A surface made largely of loops and strands confronts a helical binder with mixed chemistry: carboxylates, nonpolar side chains and exposed backbone, each of which gives up water when covered. Here that surface belongs to a capsid protein from Weissella, possibly a single domain of it, and its partner is a 94-residue minibinder. The structures and binding outcomes described here all come from computational prediction, not measurement.

Target sequence: MDLLNQLAKKVNQLDLSEPLTKSNINADYKFGIYTLPGSKIVEEDMAGNQEKLIPIEIAYRSNDYTKATNMLTQVSDMLNNLSQLDTDESYSFNRLDIEPQPYATGLMINDEGVFLLDFSVTITTKKERVYD

Starting binder: GPHDARIAELKEILYQLQVAAAPLVAQAVPLQAKHDALFAEMDAMGNDQPDEMVDEYYRVKKVLRKLQAKLDPYMFAISATIARIKELQAEDNN

Structure prediction before any mutation:
């Protein structure tokens, strides 16, 4: 399932100052996307199709509060208008929900603040069945 | 250089902002450590994360976010003060 890679591709189309990668941020990576705990099946039909809610976080490290908040606001605006997403066909994209605006954590990595954007994506997959 | 007195004044303001923010930062540090530990533990579990652990993670994350909202005006002012100091230092070096 290439969900995070496809989301990162969309964000990178904004031509921002740092490339978004599928990783937690650290000394080598300033801009990362990853899943949060608590992914869950929210609905399942009789054919075994499962609707899943996947909580996701984008993190950006910067010493420039205004630049960081403006950048993550651009990402938030694009994601909020996202109506479709290419997939590797292991799932289909249903919707993306963003509730909070970007915010600072107050913690420092290499004397830079960490800024977060939280959202969830709902997808549909087919349940794998074991018949024996 | 020509801005030495102003830079010294801004450095004092920066220090006072950092001192004022320090109690909030001190509260955030252990909560962030707990947040990061819960995250790492659940990441290692994969699909079988206990409901009570997920609930505790989001409880800690919510408390951190409220604390971070109190920190926001300090972090903004600190960032702006640092930027002004750097601007004046660049003017003095030109």
């Amino acid at each position: 399932m290439d969900l995070l890679n496809q989301l990162a591709k969309k964000v990178n189309q904004l031509d921002l100052s740092e490339p978004l990668t599928k990783s937690n941020i650290n000394a080598d990576y300033k801009f990362g996307i990853y899943t949060l705990p608590g992914s869950k099946i929210v609905e399942e039909d009789m054919a075994g199709n499962q609707e899943k809610l996947i909580p996701i976080e984008i993190a950006y490290r910067s010493n420039d509060y205004t630049k960081a908040t403006n950048m993550l606001t651009q990402v938030s605006d694009m994601l909020n208008n996202l109506s479709q997403l290419d997939t590797d066909e292991s799932y289909s994209f249903n919707r993306l929900d963003i509730e909070p605006q970007p915010y600072a954590t107050g913690l420092m990595i290499n004397d830079e603040g960490v800024f977060l954007l939280d959202f969830s994506v709902t997808i549909t997959t087919k349940k794998e069945r074991v018949y024996d | 250089g020509p801005h030495d007195a102003r830079i010294a004044e801004l450095k004092e303001i920066l220090y006072q902002l950092q001192v004022a923010a320090a109690p909030l930062v001190a509260q955030a540090v252990p909560l962030q450590a707990k947040h990061d530990a819960l995250f790492a533990e659940m990441d290692a579990m994969g699909n079988d994360q206990p409901d009570e652990m997920v609930d505790e993670y989001y409880r800690v994350k919510k408390v951190l976010r409220k604390l971070q909202a109190k920190l926001d005006p300090y972090m903004f002012a600190i960032s702006a003060t640092i930027a002004r100091i750097k601007e004046l230092q660049a003017e003095d070096n030109n």

Each round mutates the parent sequence, meaning the best binder so far, and is judged against it.

## Round 1: K61M

Lys61, in the binder's second helix, forms salt bridges with target Glu57 and Asp118 and a hydrogen bond with target Tyr103. With K61M, the design is predicted to bind far worse and cannot be placed reliably on the target. Methionine offers similar length without the charge, which suggests that the ammonium group matters.

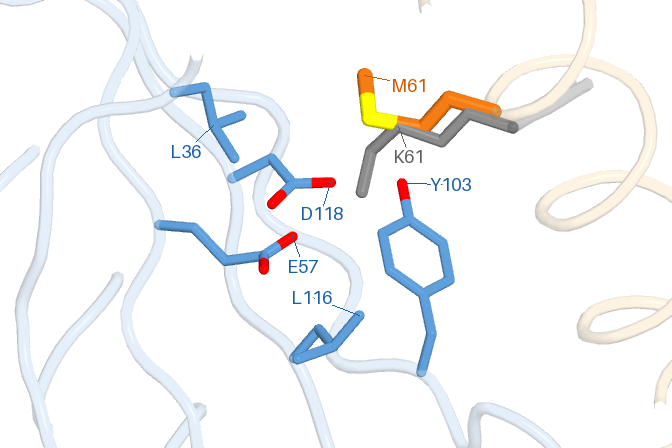
K61M near target Glu57, Tyr103 and Asp118, with the old side chain gray, the new one orange and target residues blue. The close-ups each come from a single predicted structure, whose polar contacts are dashed; only those that persist from model to model count as bonds in the text.

## Round 2: K86R

K86R changes a lysine late in the second helix that only grazes target Asn63. Predicted binding is essentially unchanged, so lysine stays. Arginine makes the same marginal contact, probably too peripheral to matter.

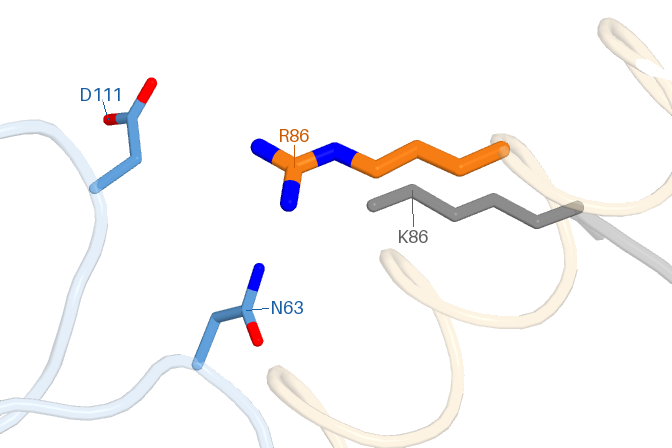
K86R beside target Asn63 and Asp111.

## Round 3: Q68M

Binder Gln68, in the second helix, rests on target Thr105 and hydrogen-bonds to its backbone. The Q68M variant is predicted to bind about as well and is not adopted. Methionine lies across target Ala104, Thr105 and Gly106, where wider packing may offset the lost bond.

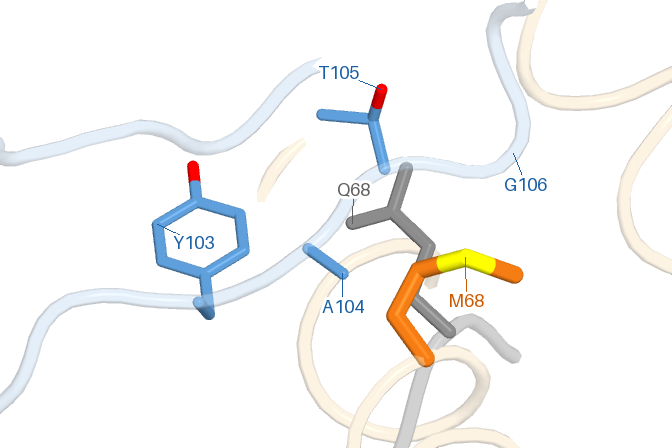
Q68M with target Ala104, Thr105 and Gly106.

## Round 4: K61Y

K61Y puts tyrosine in place of the lysine that pairs with target Glu57 and Asp118. Far worse binding is predicted, and no dependable arrangement of the complex emerges. A neutral ring with a hydroxyl apparently cannot stand in for a cation here.

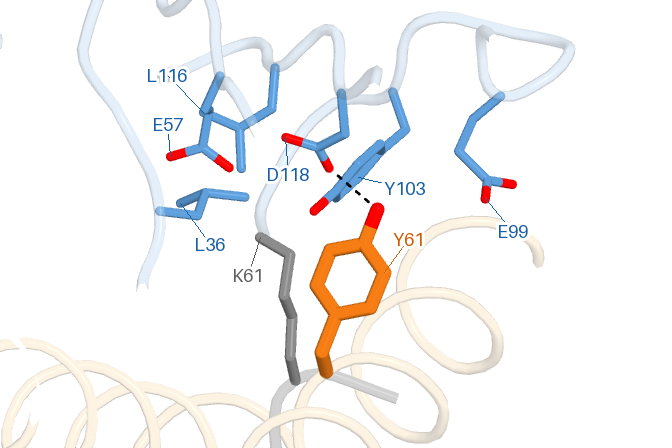
K61Y among target Glu57, Glu99, Tyr103 and Asp118.

## Round 5: K61T

The same salt-bridging lysine becomes a small polar residue in K61T. This variant is also predicted to bind far worse, its position on the target uncertain. Three dissimilar replacements share the loss of positive charge, making that the likeliest cause. The starting binder remains the parent sequence.

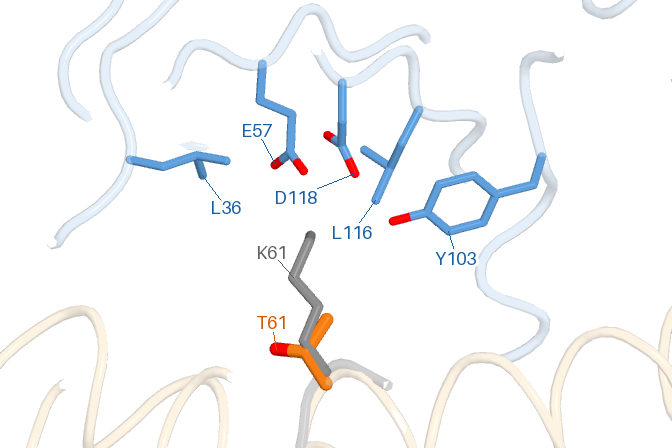
K61T with target Glu57, Tyr103 and Asp118.

## Round 6: F76K

Phe76, on the binder's second helix, lies against target Tyr65. With F76K the design is predicted to bind better, and it becomes the parent sequence. Lysine still meets Tyr65, now joined by binder Ser79, while binder Lys61 loses its hydrogen bond to target Tyr103. Lysine may suit a partly exposed position, laying its methylenes on the ring and leaving its charge in water.

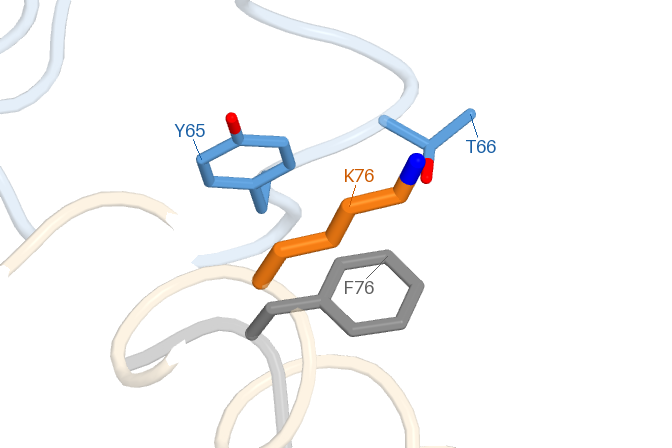
F76K beside target Tyr65 and Thr66.

## Round 7: K76Q

K76Q exchanges that lysine on target Tyr65 for a neutral amide. The result is predicted to bind worse, so lysine is retained. Glutamine keeps the contact, and binder Gln32 reaches target Leu107. However, binder Met75 leaves target Tyr65 and Ala104, and binder Ser79 loses a hydrogen bond to the Tyr65 backbone. The cost may lie with these neighbours.

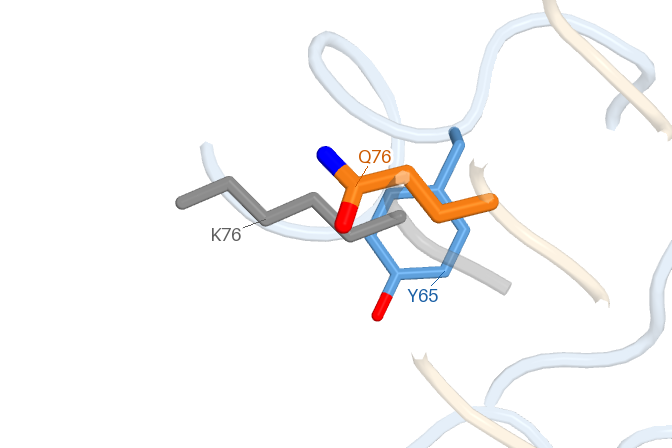
K76Q against target Tyr65.

## Round 8: R65L and K76R

Two second-helix residues change: Arg65, which leans on target Tyr103, and Lys76, on target Tyr65. The double mutant is predicted to bind worse and is set aside. Binder Leu65 only brushes target Gln101 and Pro102. Binder Arg76 stays on Tyr65, but binder Asp72 and Met75 lose their packing against target Tyr65 and Ala104, respectively. Either mutation could be responsible.

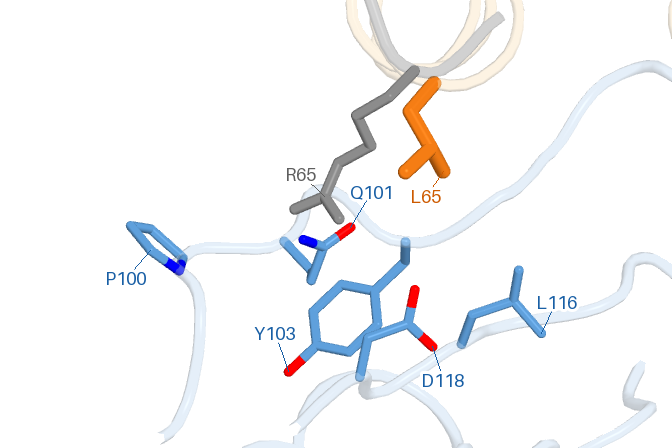
R65L near target Pro100, Gln101 and Tyr103.

## Round 9: M42L and S79F

Met42, in the binder's first helix, touches target Pro37; Ser79, in the second, touches target Tyr65 and hydrogen-bonds to its backbone. Together M42L and S79F give a design predicted to bind better, and both are carried forward.

Leu42 keeps the proline contact, while Phe79 spreads over target Asn63, Tyr65, Met108, Glu112, Gly113 and Phe115. Binder Met75 parts from target Tyr65 and Ala104. Burial of the new ring is a plausible explanation, although neither mutation is tested alone.

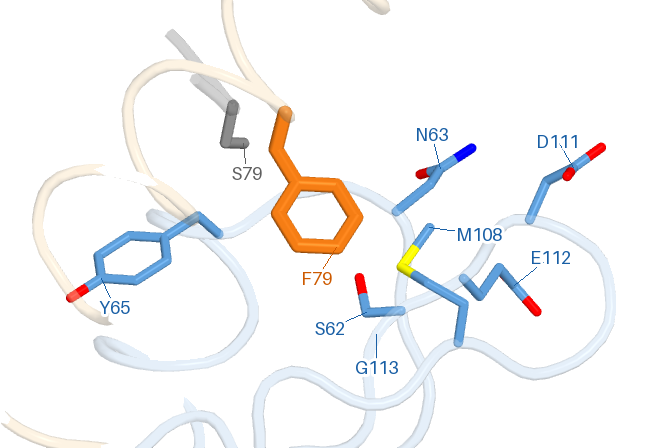
S79F among target Asn63, Tyr65, Met108, Glu112 and Gly113.

## Round 10: Q49R and F79V

Gln49, in the binder's loop, contacts target Pro37 and hydrogen-bonds to the backbone of target Gly38. Q49R is paired with F79V, which replaces the newly packed ring. The variant is predicted to bind far worse and is dropped.

Arg49 keeps only the proline contact, and Val79 scarcely reaches target Tyr65 and Thr66. The binder shifts, trading several contacts elsewhere. Both the vacated space and the missing loop hydrogen bond could contribute.

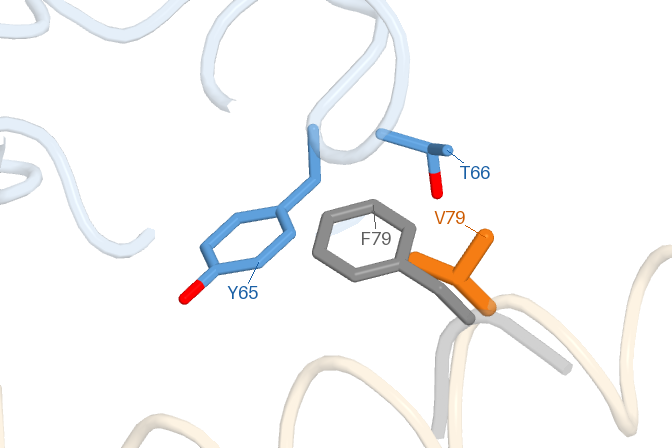
F79V near target Tyr65 and Thr66, with the old binder superimposed on the new pose.

## Round 11: Q68F

In the current parent sequence, Gln68 touches target Tyr103 and Thr105 and still bonds to the latter's backbone. Q68F yields a design predicted to bind better, and the mutation is kept. The ring covers target Tyr103, Thr105 and Gly106, and binder Leu71 also meets Gly106. A broad, rigid face seems to more than repay the lost hydrogen bond, where flexible methionine earlier only broke even.

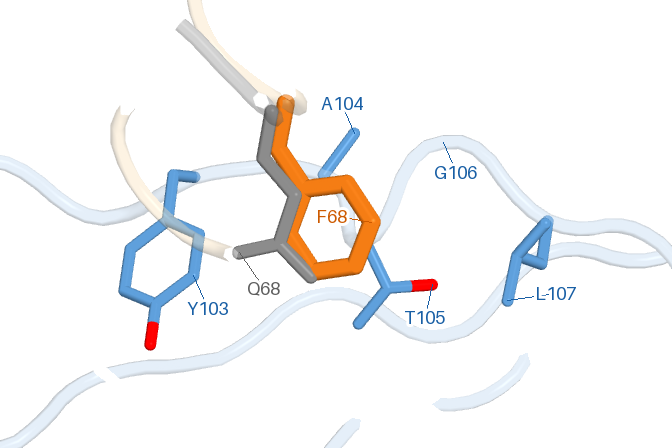
Q68F with target Tyr103, Thr105 and Gly106.

## Round 12: A28E and Y57Q

Ala28, on the binder's first helix, lies just within reach of target Leu107, while Tyr57, on the second, presses on target Pro37. With A28E and Y57Q, predicted binding is far worse, and neither is kept.

Glu28 contacts target Gly106 and Leu107 and hydrogen-bonds to the glycine backbone, but Gln57 hardly meets Pro37. Despite other gains, binder Phe39 loses target Tyr34, binder Gln49 loses Pro37, and binder Gln32 loses Leu107. Looser packing around the proline may be the cost, though the glutamate could share the blame.

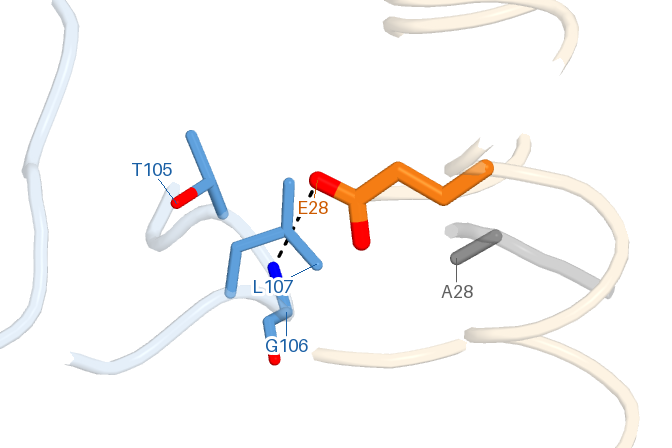
A28E beside target Thr105, Gly106 and Leu107.

## Round 13: F68P

F68P substitutes proline for the ring covering target Tyr103, Thr105 and Gly106. The design is predicted to bind far worse, so phenylalanine stays. Proline makes only glancing contact with target Tyr103 and Ala104, and binder Leu71 leaves Gly106. Besides offering less surface, proline lacks an amide hydrogen and probably disturbs the helix.

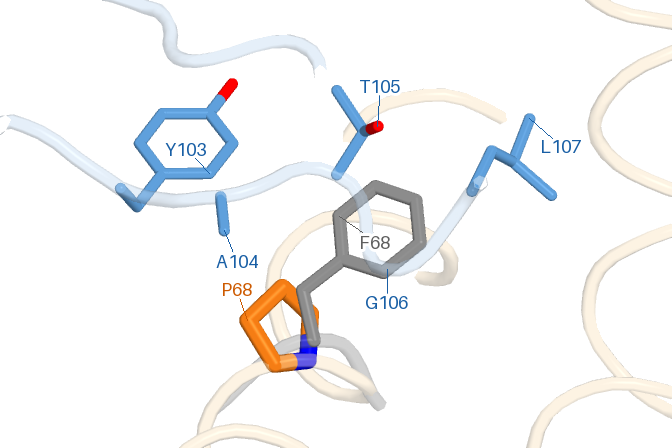
F68P near target Tyr103, Ala104 and Thr105.

## Round 14: F39V and D72M

The binder's first-helix Phe39 sits against target Tyr34, Leu36 and Pro37, and its second-helix Asp72 touches and hydrogen-bonds to target Tyr65. Far worse binding is predicted for F39V with D72M, leaving the parent sequence unchanged. Val39 finds no lasting contact, and Met72 touches Tyr65 without the hydrogen bond. The effects of these two losses cannot be separated.

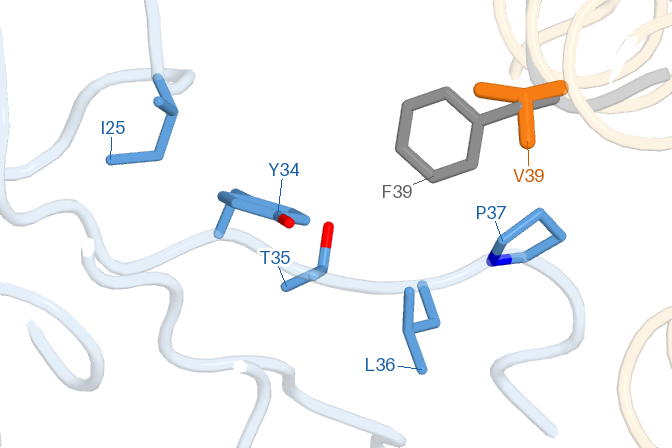
F39V with target Tyr34, Leu36 and Pro37.

## Round 15: F68Q and K76Q

Glutamine replaces both binder Phe68, on target Tyr103, Thr105 and Gly106, and binder Lys76, on target Tyr65. This variant is predicted to bind worse and is discarded. Gln68 recovers its bond to the Thr105 backbone and Gln76 keeps Tyr65, but binder Leu71 and Met75 lose target Gly106 and Met108, respectively. The outcome agrees with the earlier single mutations at both positions.

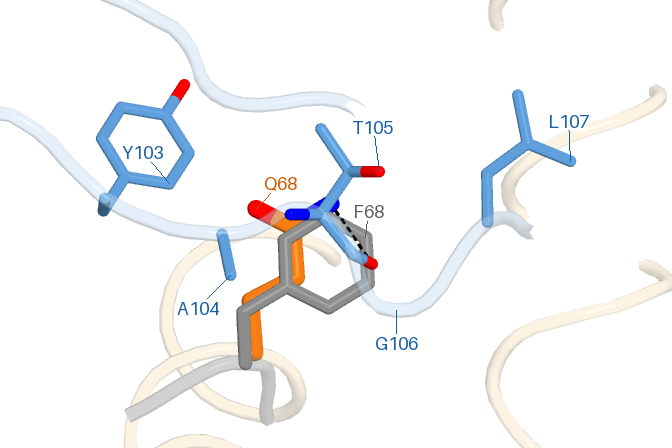
F68Q beside target Tyr103, Thr105 and Gly106.

## Round 16: F79D

F79D places a carboxylate where the binder's ring nestles among target residues including Tyr65, Met108 and Phe115. The mutant is predicted to bind far worse and is not retained. Asp79 packs only against Tyr65 and lies near target Asp64, while binder Leu71 and Met75 again lose contacts. Lost burial and repulsion between like charges probably act together.

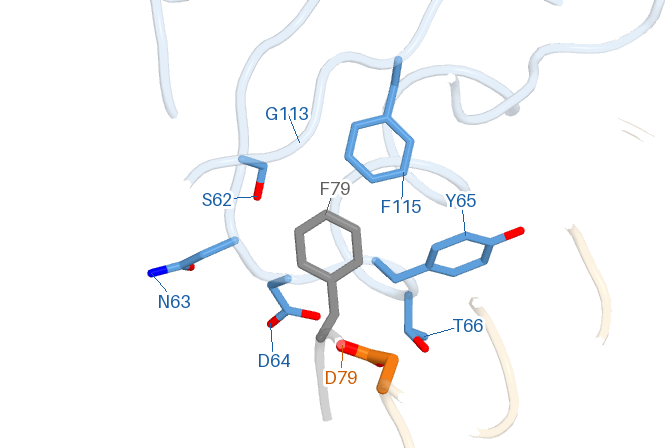
F79D near target Asp64, Tyr65 and Phe115.

## What the target asks of a binder

The best design is that of round 11, carrying M42L, Q68F, F76K and S79F. It is predicted to bind far better than the start, with a confidently modelled interface.

Final binder: GPHDARIAELKEILYQLQVAAAPLVAQAVPLQAKHDALFAELDAMGNDQPDEMVDEYYRVKKVLRKLFAKLDPYMKAIFATIARIKELQAEDNN

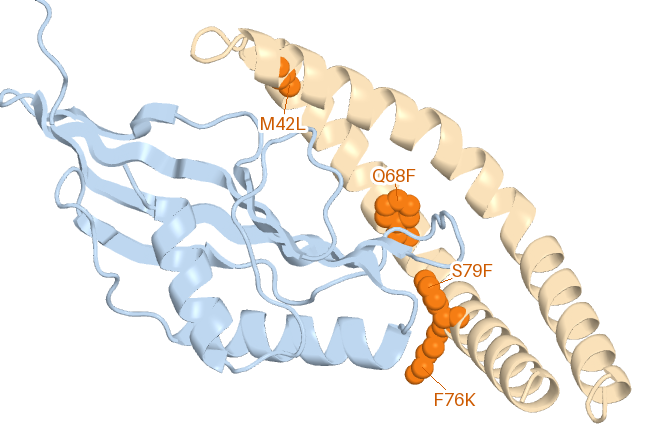
The final complex, with the target pale blue, the binder pale orange and side chains that differ from the start as orange spheres.

The predictions favor a charged anchor flanked by aromatic packing. The anchor is binder Lys61, facing target Glu57 and Asp118. On one side, phenylalanine is preferred at binder position 68, over target Tyr103, Thr105 and Gly106, and at 79, among target Tyr65, Met108 and Phe115. Aromatic character is not favored everywhere: at binder position 76, lysine outranks both phenylalanine and glutamine.

On the other side, binder Phe39, Leu42, Gln49, Tyr57 and Tyr58 gather around target Pro37. This cluster appears worth preserving, as do binder Arg65 and Asp72, although the evidence comes only from modelled contacts and paired mutations.

The predictions disfavor a neutral residue at binder position 61, proline at 68, an acid at 79 and, less certainly, smaller replacements for the rings at 39, 57 and 79.